Mutating an antibody Fv against an FHA domain-containing protein

The site on this FHA domain-containing protein from Actinomycetes is mostly loop, with hydrophobic side chains set among polar ones. A binder has to cover the greasy surface while finding partners for the backbone and side-chain polar groups it takes out of water. The structures here are computed, not measured, so every effect on binding is a prediction.

Target sequence: MKSPFDAQPSVTVAGGAAIGRNPASVGGRTPVVIASPGRLLSRTHVLVDVDENGRILVTDADSANGVELDMTPPVQLTPGVPCVIAPGTTLVLGDVRCTIRLV

Starting Fv: VH: QVQLKESGPGLVAPSQSLSITCTVSGFSLTDYGVSWIRQPPGKGLEWLGVIYSEDVKAYNSAFLSRLSISKDNSKSQVFLKMNSLQTDDTAIYYCVRLVGPNKRVWGAGTTVTVSS VL: DVLMTQTPLSLPVSLGDQASISCRSSQSLLNSKRNHLFEWYLQKPGQSPQLLIYKVSNRASGVPDRFSGSGSGTDFTLKINRVEAEDLGLYYCFQKSGSQYTFGGGTKLEIK

This is the structural model for those sequences.
């Protein structure tokens, strides 16, 4: 299901990703651009990696509005510190939502 | 009444793995996260990581590569596994609920000694 | 990680003195929801740590009013107005403002 703010194509990357409005290639990660109509998404907002053990690591890249995990209760990430998430976890990135899966 | 109780191996040889079980009562692991904290002899408190009410975990970055926290909600148990133990991993290990309406609740701790 | 630097590491006092313990974080603890989840603990010999102050300045139940906490952003202070013998021990600051938590290195409050 999509909303006007979440009407983004799915993006599949082989390694790590840097997600944002205009992300830099951070540490060899693939930049993933997402539209942010309200501009609450930072240029480089969140980093997503998979480690050698298959864990999904998400890191707030010192974003202006933070990274929140959509769970009950919500978890606000500590900037710069990786958090291990389950596949299918949704990230709240300002005015944008991203669901992370392994394929 | 909210309680947490650690059960660990006591003595472990260097280079081996540590496994500690935290059994909780008086609350559900689907409602509150549980943290692991250790204190080496004569030293300060060191937060190791947390497992949240869902399967989300955060770790002290110094331990990210060798520490794993997991749980079994139906058994009310939280598990700590730490690989590649060295003698400076000797400590009292606590499981702790740091959030909730009734206060911060600490287990009594279990002493782990890493020695040949 | 958010580093929490406590000073001093050792604070020798006479009973009745005022004591002040400082804690500085490597990044602001004020998150986008305007929360400071910053705490002070006291660990007496042979005991688990006990909560003194939560949310920067709120005394936990049973904590005497000679304890007060203050601060914001990166700089936090615990004050003890007239030190009593039962106040001696190890003091820790602690942040849990995000997904990752950190203790300060500790301050030993002890008799001169």
């Amino acid at each position: 299901m999509k909303s006007p703010f979440d009407a983004q194509p799915s993006v599949t990357v082989a390694g790590g990703a840097a997600i944002g409005r205009n992300p830099a290639s951070v540490g060899g990660r693939t930049p993933v651009v997402i539209a942010s109509p309200g501009r609450l998404l930072s240029r480089t907002h969140v980093l997503v990696d998979v480690d050698e053990n298959g864990r999904i690591l998400v890191t707030d890249a010192d974003s202006a509005n933070g990274v929140e995990l959509d769970m009950t209760p919500p978890v606000q990430l500590t900037p710069g510190v990786p958090c291990v998430i389950a596949p299918g976890t949704t990230l709240v990135l300002g005015d944008v939502r991203c669901t992370i899966r392994l394929v | 009444q909210v309680q947490l109780k650690e059960s660990g191996p006591g003595l472990v040889a260097p280079s081996q793995s540590l496994s500690i079980t935290c059994t909780v009562s008086g609350f559900s692991l689907t409602d509150y996260g549980v943290s692991w904290i250790r204190q080496p002899p004569g030293k300060g408190l060191e937060w190791l990581g947390v497992i949240y009410s869902e399967d989300v975990k955060a770790y002290n970055s110094a331990f990210l590569s060798r520490l794993s926290i997991s749980k079994d909600n139906s058994k009310s148990q939280v598990f700590l596994k730490m690989n590649s133990l060295q003698t400076d991993d000797t400590a009292i290990y606590y499981c702790v609920r740091l959030v909730g309406p009734n206060k911060r609740v600490w287990g009594a701790g279990t002493t782990v000694t890493v020695s040949s | 990680d958010v580093l929490m630097t406590q000073t001093p590491l050792s604070l020798p006092v006479s009973l009745g003195d005022q004591a002040s313990i400082s804690c500085r974080s490597s990044q602001s603890l004020l998150n986008s929801k305007r929360n400071h989840l910053f705490e002070w603990y006291l660990q007496k010999p042979g005991q688990s740590p006990q909560l003194l102050i939560y949310k920067v300045s709120n005394r936990a139940s049973g904590v005497p009013d000679r304890f007060s906490g203050s601060g914001s952003g990166t700089d936090f202070t615990l004050k003890i107005n007239r030190v009593e013998a039962e106040d001696l021990g190890l003091y820790y600051c602690f942040q849990k403002s995000g997904s990752q938590y950190t203790f300060g290195g500790g301050t030993k409050l002890e008799i001169k």

Numbering runs sequentially along each chain and follows no antibody scheme. Each trial mutates the parent sequence, meaning the best design so far.

Trial 1. The mutation is S to I at light-chain position 99, in CDR-L3. The serine pairs its backbone with that of target Q76, packs against L77 and hydrogen-bonds with T78. If tested, the variant should come out behind the parent sequence. Isoleucine touches target V75, L77 and C83, and heavy-chain Y52 gains contact with target M71, but the serine's hydrogen bonds disappear, as does the one from light-chain Q100 to target T78. The added packing apparently cannot repay them.

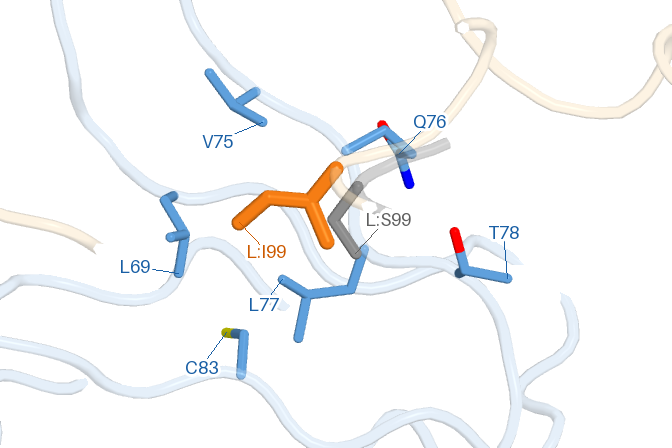
Light-chain S to I at position 99 near target Q76, L77 and T78, with the old side chain gray, the new one orange and target residues blue. Only one of the repeated predictions is pictured each time, with dashes for its possible hydrogen bonds; only those that persist from model to model count as bonds in the text.

Trial 2. The same light-chain serine, facing target Q76 through T78, changes from S to Y at position 99. This greatly weakens predicted binding, and no reliable pose emerges. A ring may be too bulky where the two backbones approach so closely.

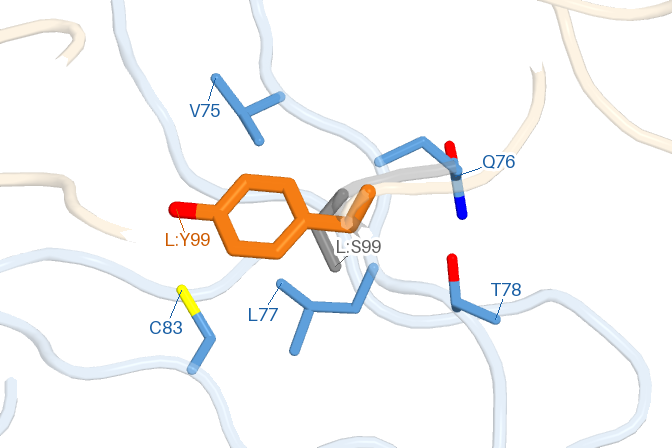
Light-chain S to Y at position 99, with target Q76, L77 and T78.

Trial 3. K to A at heavy-chain position 57 accompanies G to P at light-chain position 98. The lysine shares a backbone hydrogen bond with target V84, and the glycine grazes target Q76 and T78. Against the parent sequence, the variant is predicted to bind far more weakly. Its placement is uncertain. Proline could distort CDR-L3, or alanine could cover too little surface, and neither is isolated.

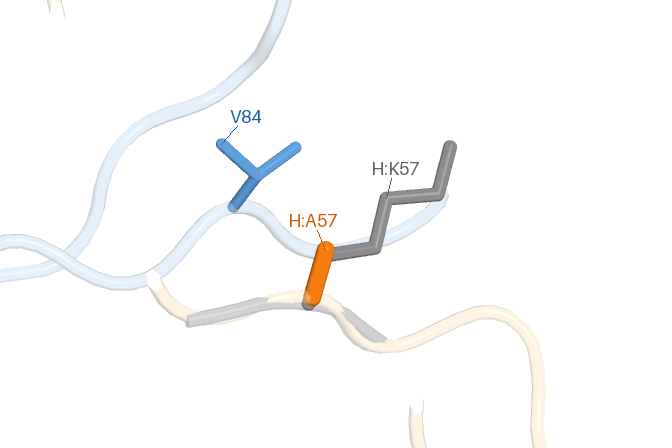
Heavy-chain K to A at position 57, with target V84.

Trial 4. The mutation is S to K at light-chain position 32, in CDR-L1, where serine only brushes target N65 and Q76. This variant should come out ahead of the parent sequence, and it is carried forward. Lysine packs against target N65, and heavy-chain Y52 picks up target M71. The longer side chain probably helps by reaching surface that serine leaves uncovered.

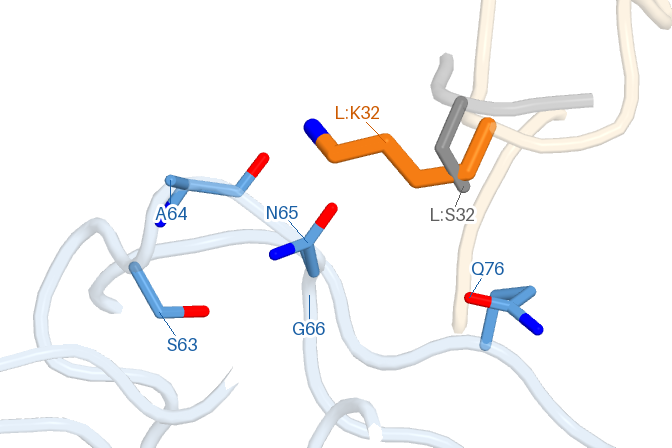
Light-chain S to K at position 32, with target N65 and Q76.

Trial 5. V to F at heavy-chain position 56 comes with Q to I at light-chain position 100. The valine rests on target L69 and M71, while the glutamine packs on target T78 and V81 and hydrogen-bonds to T78 through its backbone. The pair sharply weakens predicted binding and leaves no dependable pose. Crowding by the ring is plausible, but either mutation could be responsible.

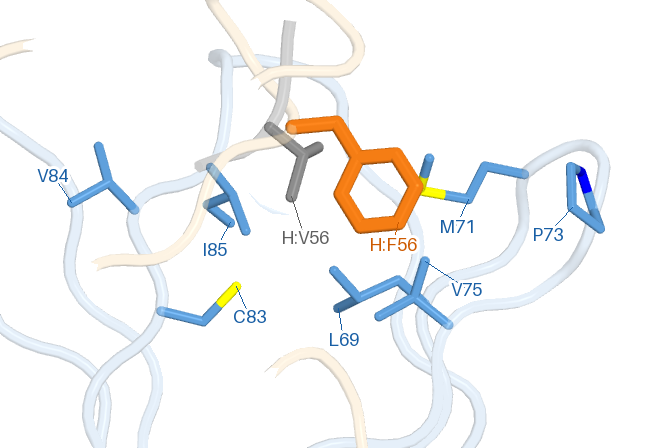
Heavy-chain V to F at position 56, laid onto the parent pose with target L69, M71 and I85.

Trial 6. Heavy-chain Y to W at position 52 and S to G at position 53 join light-chain S to Y at position 99. The old residues respectively pack on target M71 and V75, hydrogen-bond to the T72 backbone, and hold Q76 through T78. Compared with the parent sequence, the variant is expected to bind much more weakly. It has no settled pose. Light-chain Y99 did likewise alone, so little can be learned about the heavy-chain mutations.

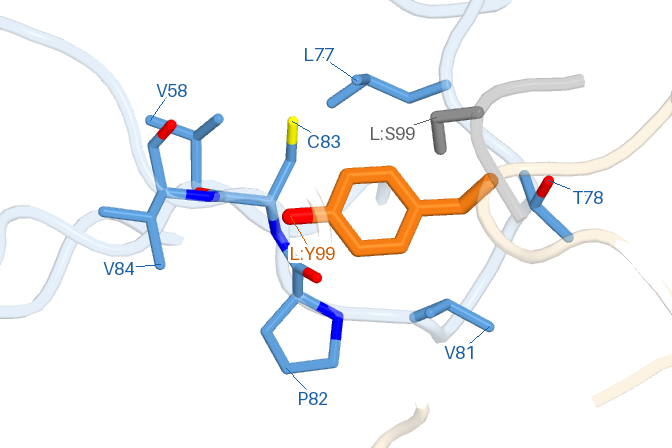
Light-chain S to Y at position 99, laid onto the parent pose with target L77, T78 and C83.

Trial 7. The heavy chain takes V to Y at position 56 and Y to F at position 59, replacing residues that lie against target L69 and M71, and against V84, respectively. If tested, the variant should fall far behind the parent sequence. The model cannot place it reliably. A ring at 56 is again suspect, although the hydroxyl lost at 59 may also matter.

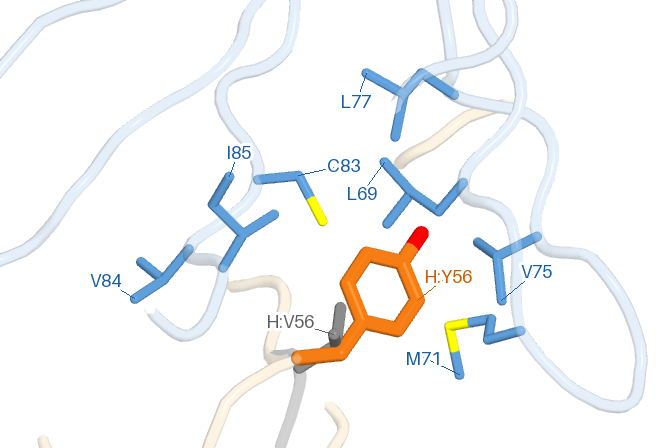
Heavy-chain V to Y at position 56, laid onto the parent pose with target L69, M71 and V84.

Trial 8. The mutation is K to M at heavy-chain position 57. In the current parent, lysine both packs on target V84 and pairs with its backbone. The change strengthens predicted binding and enters the parent sequence. Methionine makes the same contacts, so these alone do not explain the gain. An uncharged side chain may be easier to desolvate against valine.

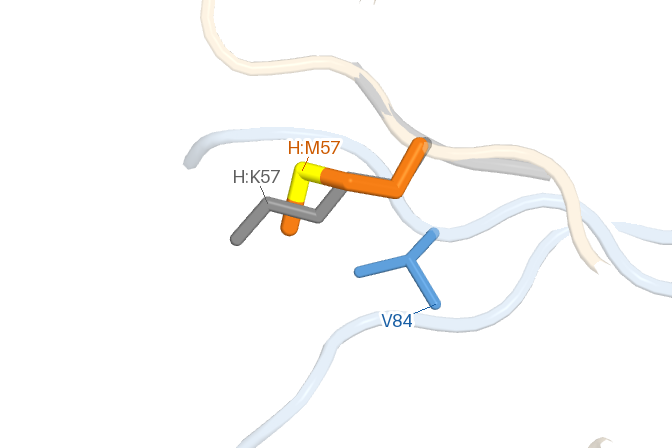
Heavy-chain K to M at position 57, with target V84.

Trial 9. V to Y at heavy-chain position 56 is now made alone, replacing the valine on target L69 and M71. Set against the parent sequence, the variant is predicted to bind far more weakly. Tyrosine keeps both contacts and adds target T89, so no missing contact accounts for the drop. A large ring with a polar tip probably fits this hydrophobic patch poorly.

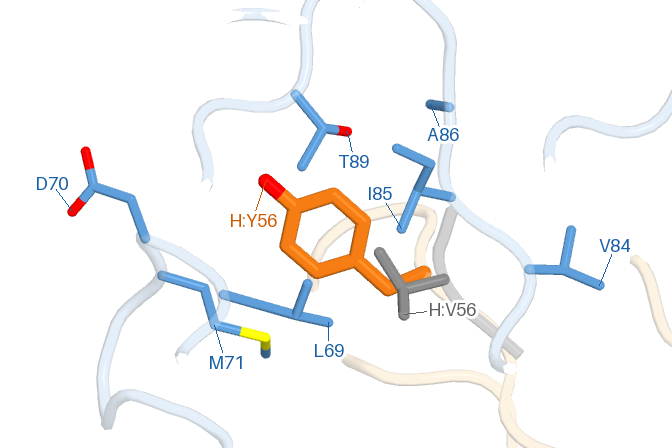
Heavy-chain V to Y at position 56, with target L69, M71 and T89.

Trial 10. D to F at heavy-chain position 55 accompanies N to R at light-chain position 31. The aspartate pairs its backbone with target A86, and the asparagine skims target Q76. The variant should finish behind the parent sequence. Phenylalanine packs on target A86 without the backbone bond, arginine forms a salt bridge with target D62, and the pose shifts. The heavy chain gains contacts along target V81 through C83, but its E54 leaves M71, and light-chain S99 lets go of target Q76 and L77. Those losses seem to outweigh the gains.

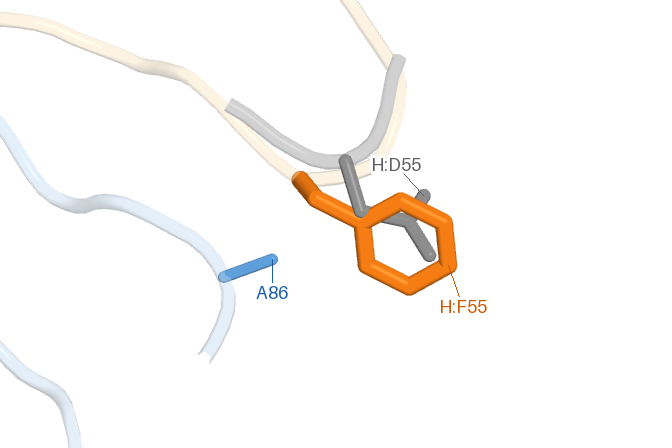
Heavy-chain D to F at position 55, with target A86.

Trial 11. Y to R at heavy-chain position 59 comes with S to T at light-chain position 99. The tyrosine packs on target V84, and the serine holds target Q76 through T78. Together the mutations greatly weaken predicted binding, with no trustworthy pose. Arginine might be repelled by nearby target R55, but the two effects cannot be separated.

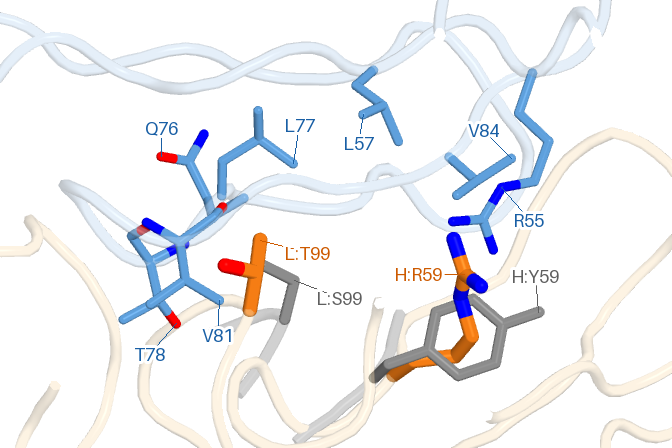
Light-chain S to T at position 99 and heavy-chain Y to R at position 59, laid onto the parent pose with target R55, T78 and V84.

Trial 12. Heavy-chain D to M at position 55 and M to F at position 57 join light-chain K to T at position 33. The heavy-chain residues pair with the backbone of target A86 and V84, and the lysine forms a salt bridge with target E68. Relative to the parent sequence, computed binding is much weaker. The pose is unresolved. Threonine cannot keep the salt bridge, though either heavy-chain mutation could also contribute.

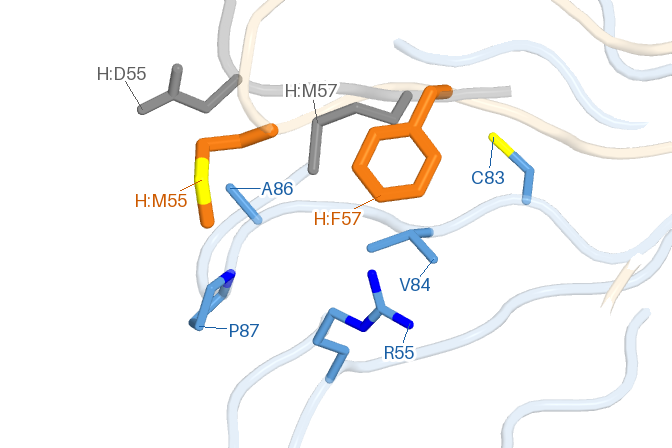
Heavy-chain M to F at position 57 and D to M at position 55, with target V84 and A86.

Trial 13. The mutation is A to V at heavy-chain position 58, where alanine hardly reaches target C83. If tested, the variant should trail the parent sequence. Valine packs on C83 and light-chain S99 gains a hydrogen bond to target T78, but heavy-chain L64 loses its backbone bond to target R55. The extra bulk may nudge neighboring residues out of place.

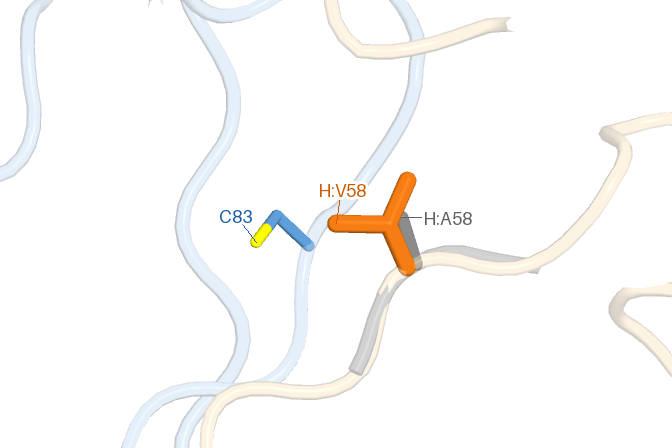
Heavy-chain A to V at position 58, with target C83.

Trial 14. S to G at light-chain position 99 removes the side chain facing target Q76 through T78. This severely weakens predicted binding and yields no convincing pose. Glycine lacks the hydroxyl and probably loosens the loop, suggesting that small size alone is insufficient here.

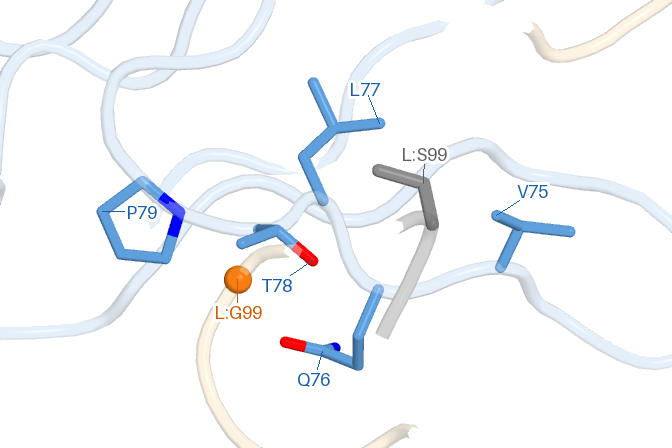
Light-chain S to G at position 99, laid onto the parent pose with target Q76, L77 and T78.

Trial 15. Heavy-chain S to T at position 53 joins light-chain N to R at position 31 and G to Q at position 98. The old residues make only glancing contact, with target T72, Q76, and both Q76 and T78, respectively. Against the parent sequence, the variant is expected to bind more weakly. Threonine hydrogen-bonds to the target T72 backbone, glutamine packs on and hydrogen-bonds to target T78, and arginine finds no steady partner. These contacts do not explain the decline.

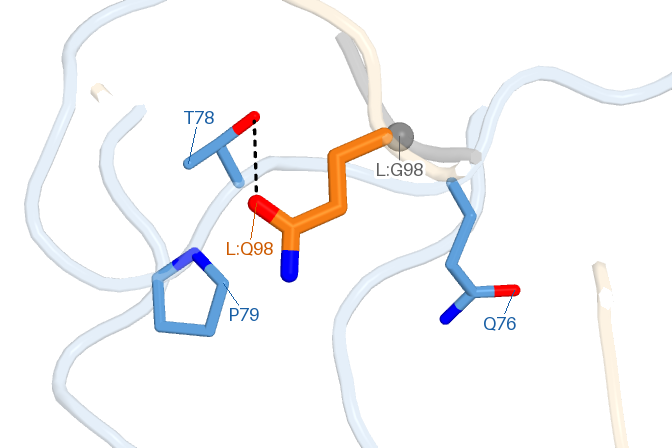
Light-chain G to Q at position 98, with target Q76, T78 and P79.

Trial 16. Heavy-chain M to I at position 57 joins light-chain H to N at position 36 and S to T at position 99. The methionine holds target V84, the histidine has no steady target contact, and the serine holds target Q76 through T78. The variant should come out ahead of the parent sequence, and all three mutations are kept. Isoleucine preserves the V84 contacts, asparagine stays off the target, and threonine retains serine's interactions while adding a hydrogen bond to T78. In the heavy chain, Y59 leaves target V84 to hydrogen-bond with R55, L64 loses its bond to R55, and S61 meets target V81. The credit cannot be divided, but threonine is evidently tolerated, which casts suspicion on the arginine in trial 11.

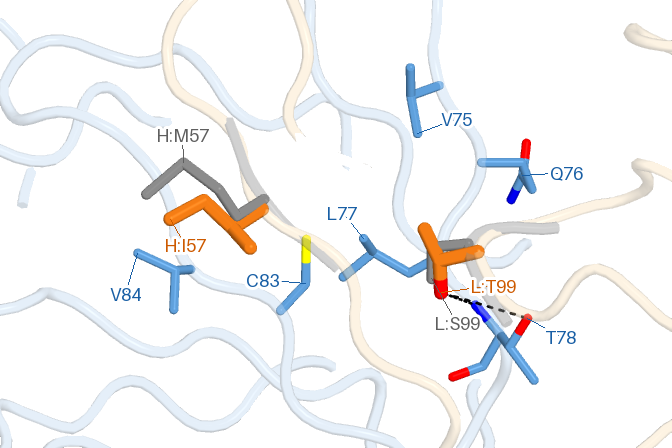
Light-chain S to T at position 99 and heavy-chain M to I at position 57, with target Q76, T78 and V84.

Trial 17. Y to V at heavy-chain position 59 accompanies G to N at light-chain position 98. The tyrosine hydrogen-bonds to target R55, and the glycine grazes target Q76 and T78. The pair strengthens predicted binding and is carried forward. Valine gives up the R55 bond and just brushes target V81, while asparagine packs on Q76 and hydrogen-bonds to T78. Those new contacts may drive the gain, though neither mutation is tested alone.

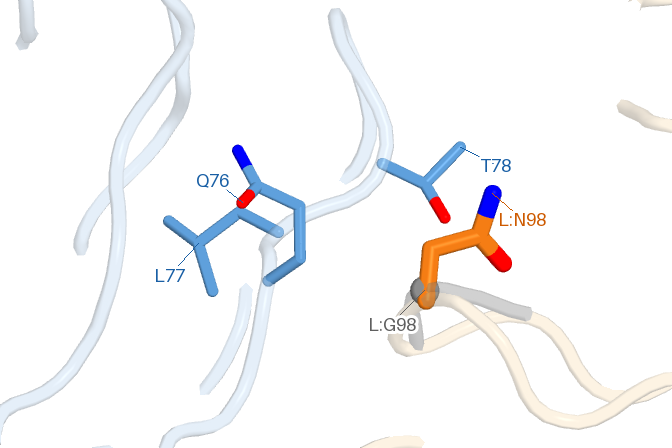
Light-chain G to N at position 98, with target Q76, L77 and T78.

The trial 17 variant is the best design overall, with a confidently modeled interface and predicted binding far above that of the start. It carries heavy-chain I57 and V59 and light-chain K32, N36, N98 and T99.

Final Fv: VH: QVQLKESGPGLVAPSQSLSITCTVSGFSLTDYGVSWIRQPPGKGLEWLGVIYSEDVIAVNSAFLSRLSISKDNSKSQVFLKMNSLQTDDTAIYYCVRLVGPNKRVWGAGTTVTVSS VL: DVLMTQTPLSLPVSLGDQASISCRSSQSLLNKKRNNLFEWYLQKPGQSPQLLIYKVSNRASGVPDRFSGSGSGTDFTLKINRVEAEDLGLYYCFQKSNTQYTFGGGTKLEIK

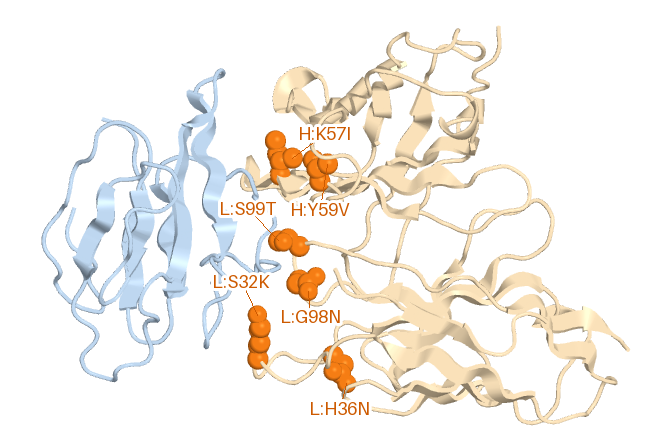
The final complex, with the target pale blue, the binder pale orange and side chains that differ from the start as orange spheres.

The predictions favor a binder that combines backbone pairing with compact packing. At target Q76 through T78, they favor a small hydroxyl-bearing residue, serine or threonine, at light-chain 99. In the best design it is flanked by N98 and Q100, both hydrogen-bonded to target T78. At target V84, they favor a nonaromatic hydrophobic residue, methionine or isoleucine, at heavy-chain 57 with its backbone bond intact. Heavy-chain V56 covers target L69, M71 and I85, with heavy-chain Y52 and E54 alongside on M71, while heavy-chain S61 and L64 meet target V81 and P82. Lysine is preferred to serine at light-chain 32, although its contact with target N65 is not a firm part of the final interface.

The predictions disfavor isoleucine, tyrosine and glycine at light-chain 99, tyrosine and possibly other rings at heavy-chain 56, and valine in place of alanine at heavy-chain 58. Both variants with light-chain R31 also fall behind, though it is never isolated. Added contacts appear to be a poor trade when they disturb the backbone pairing that holds these loops against the target.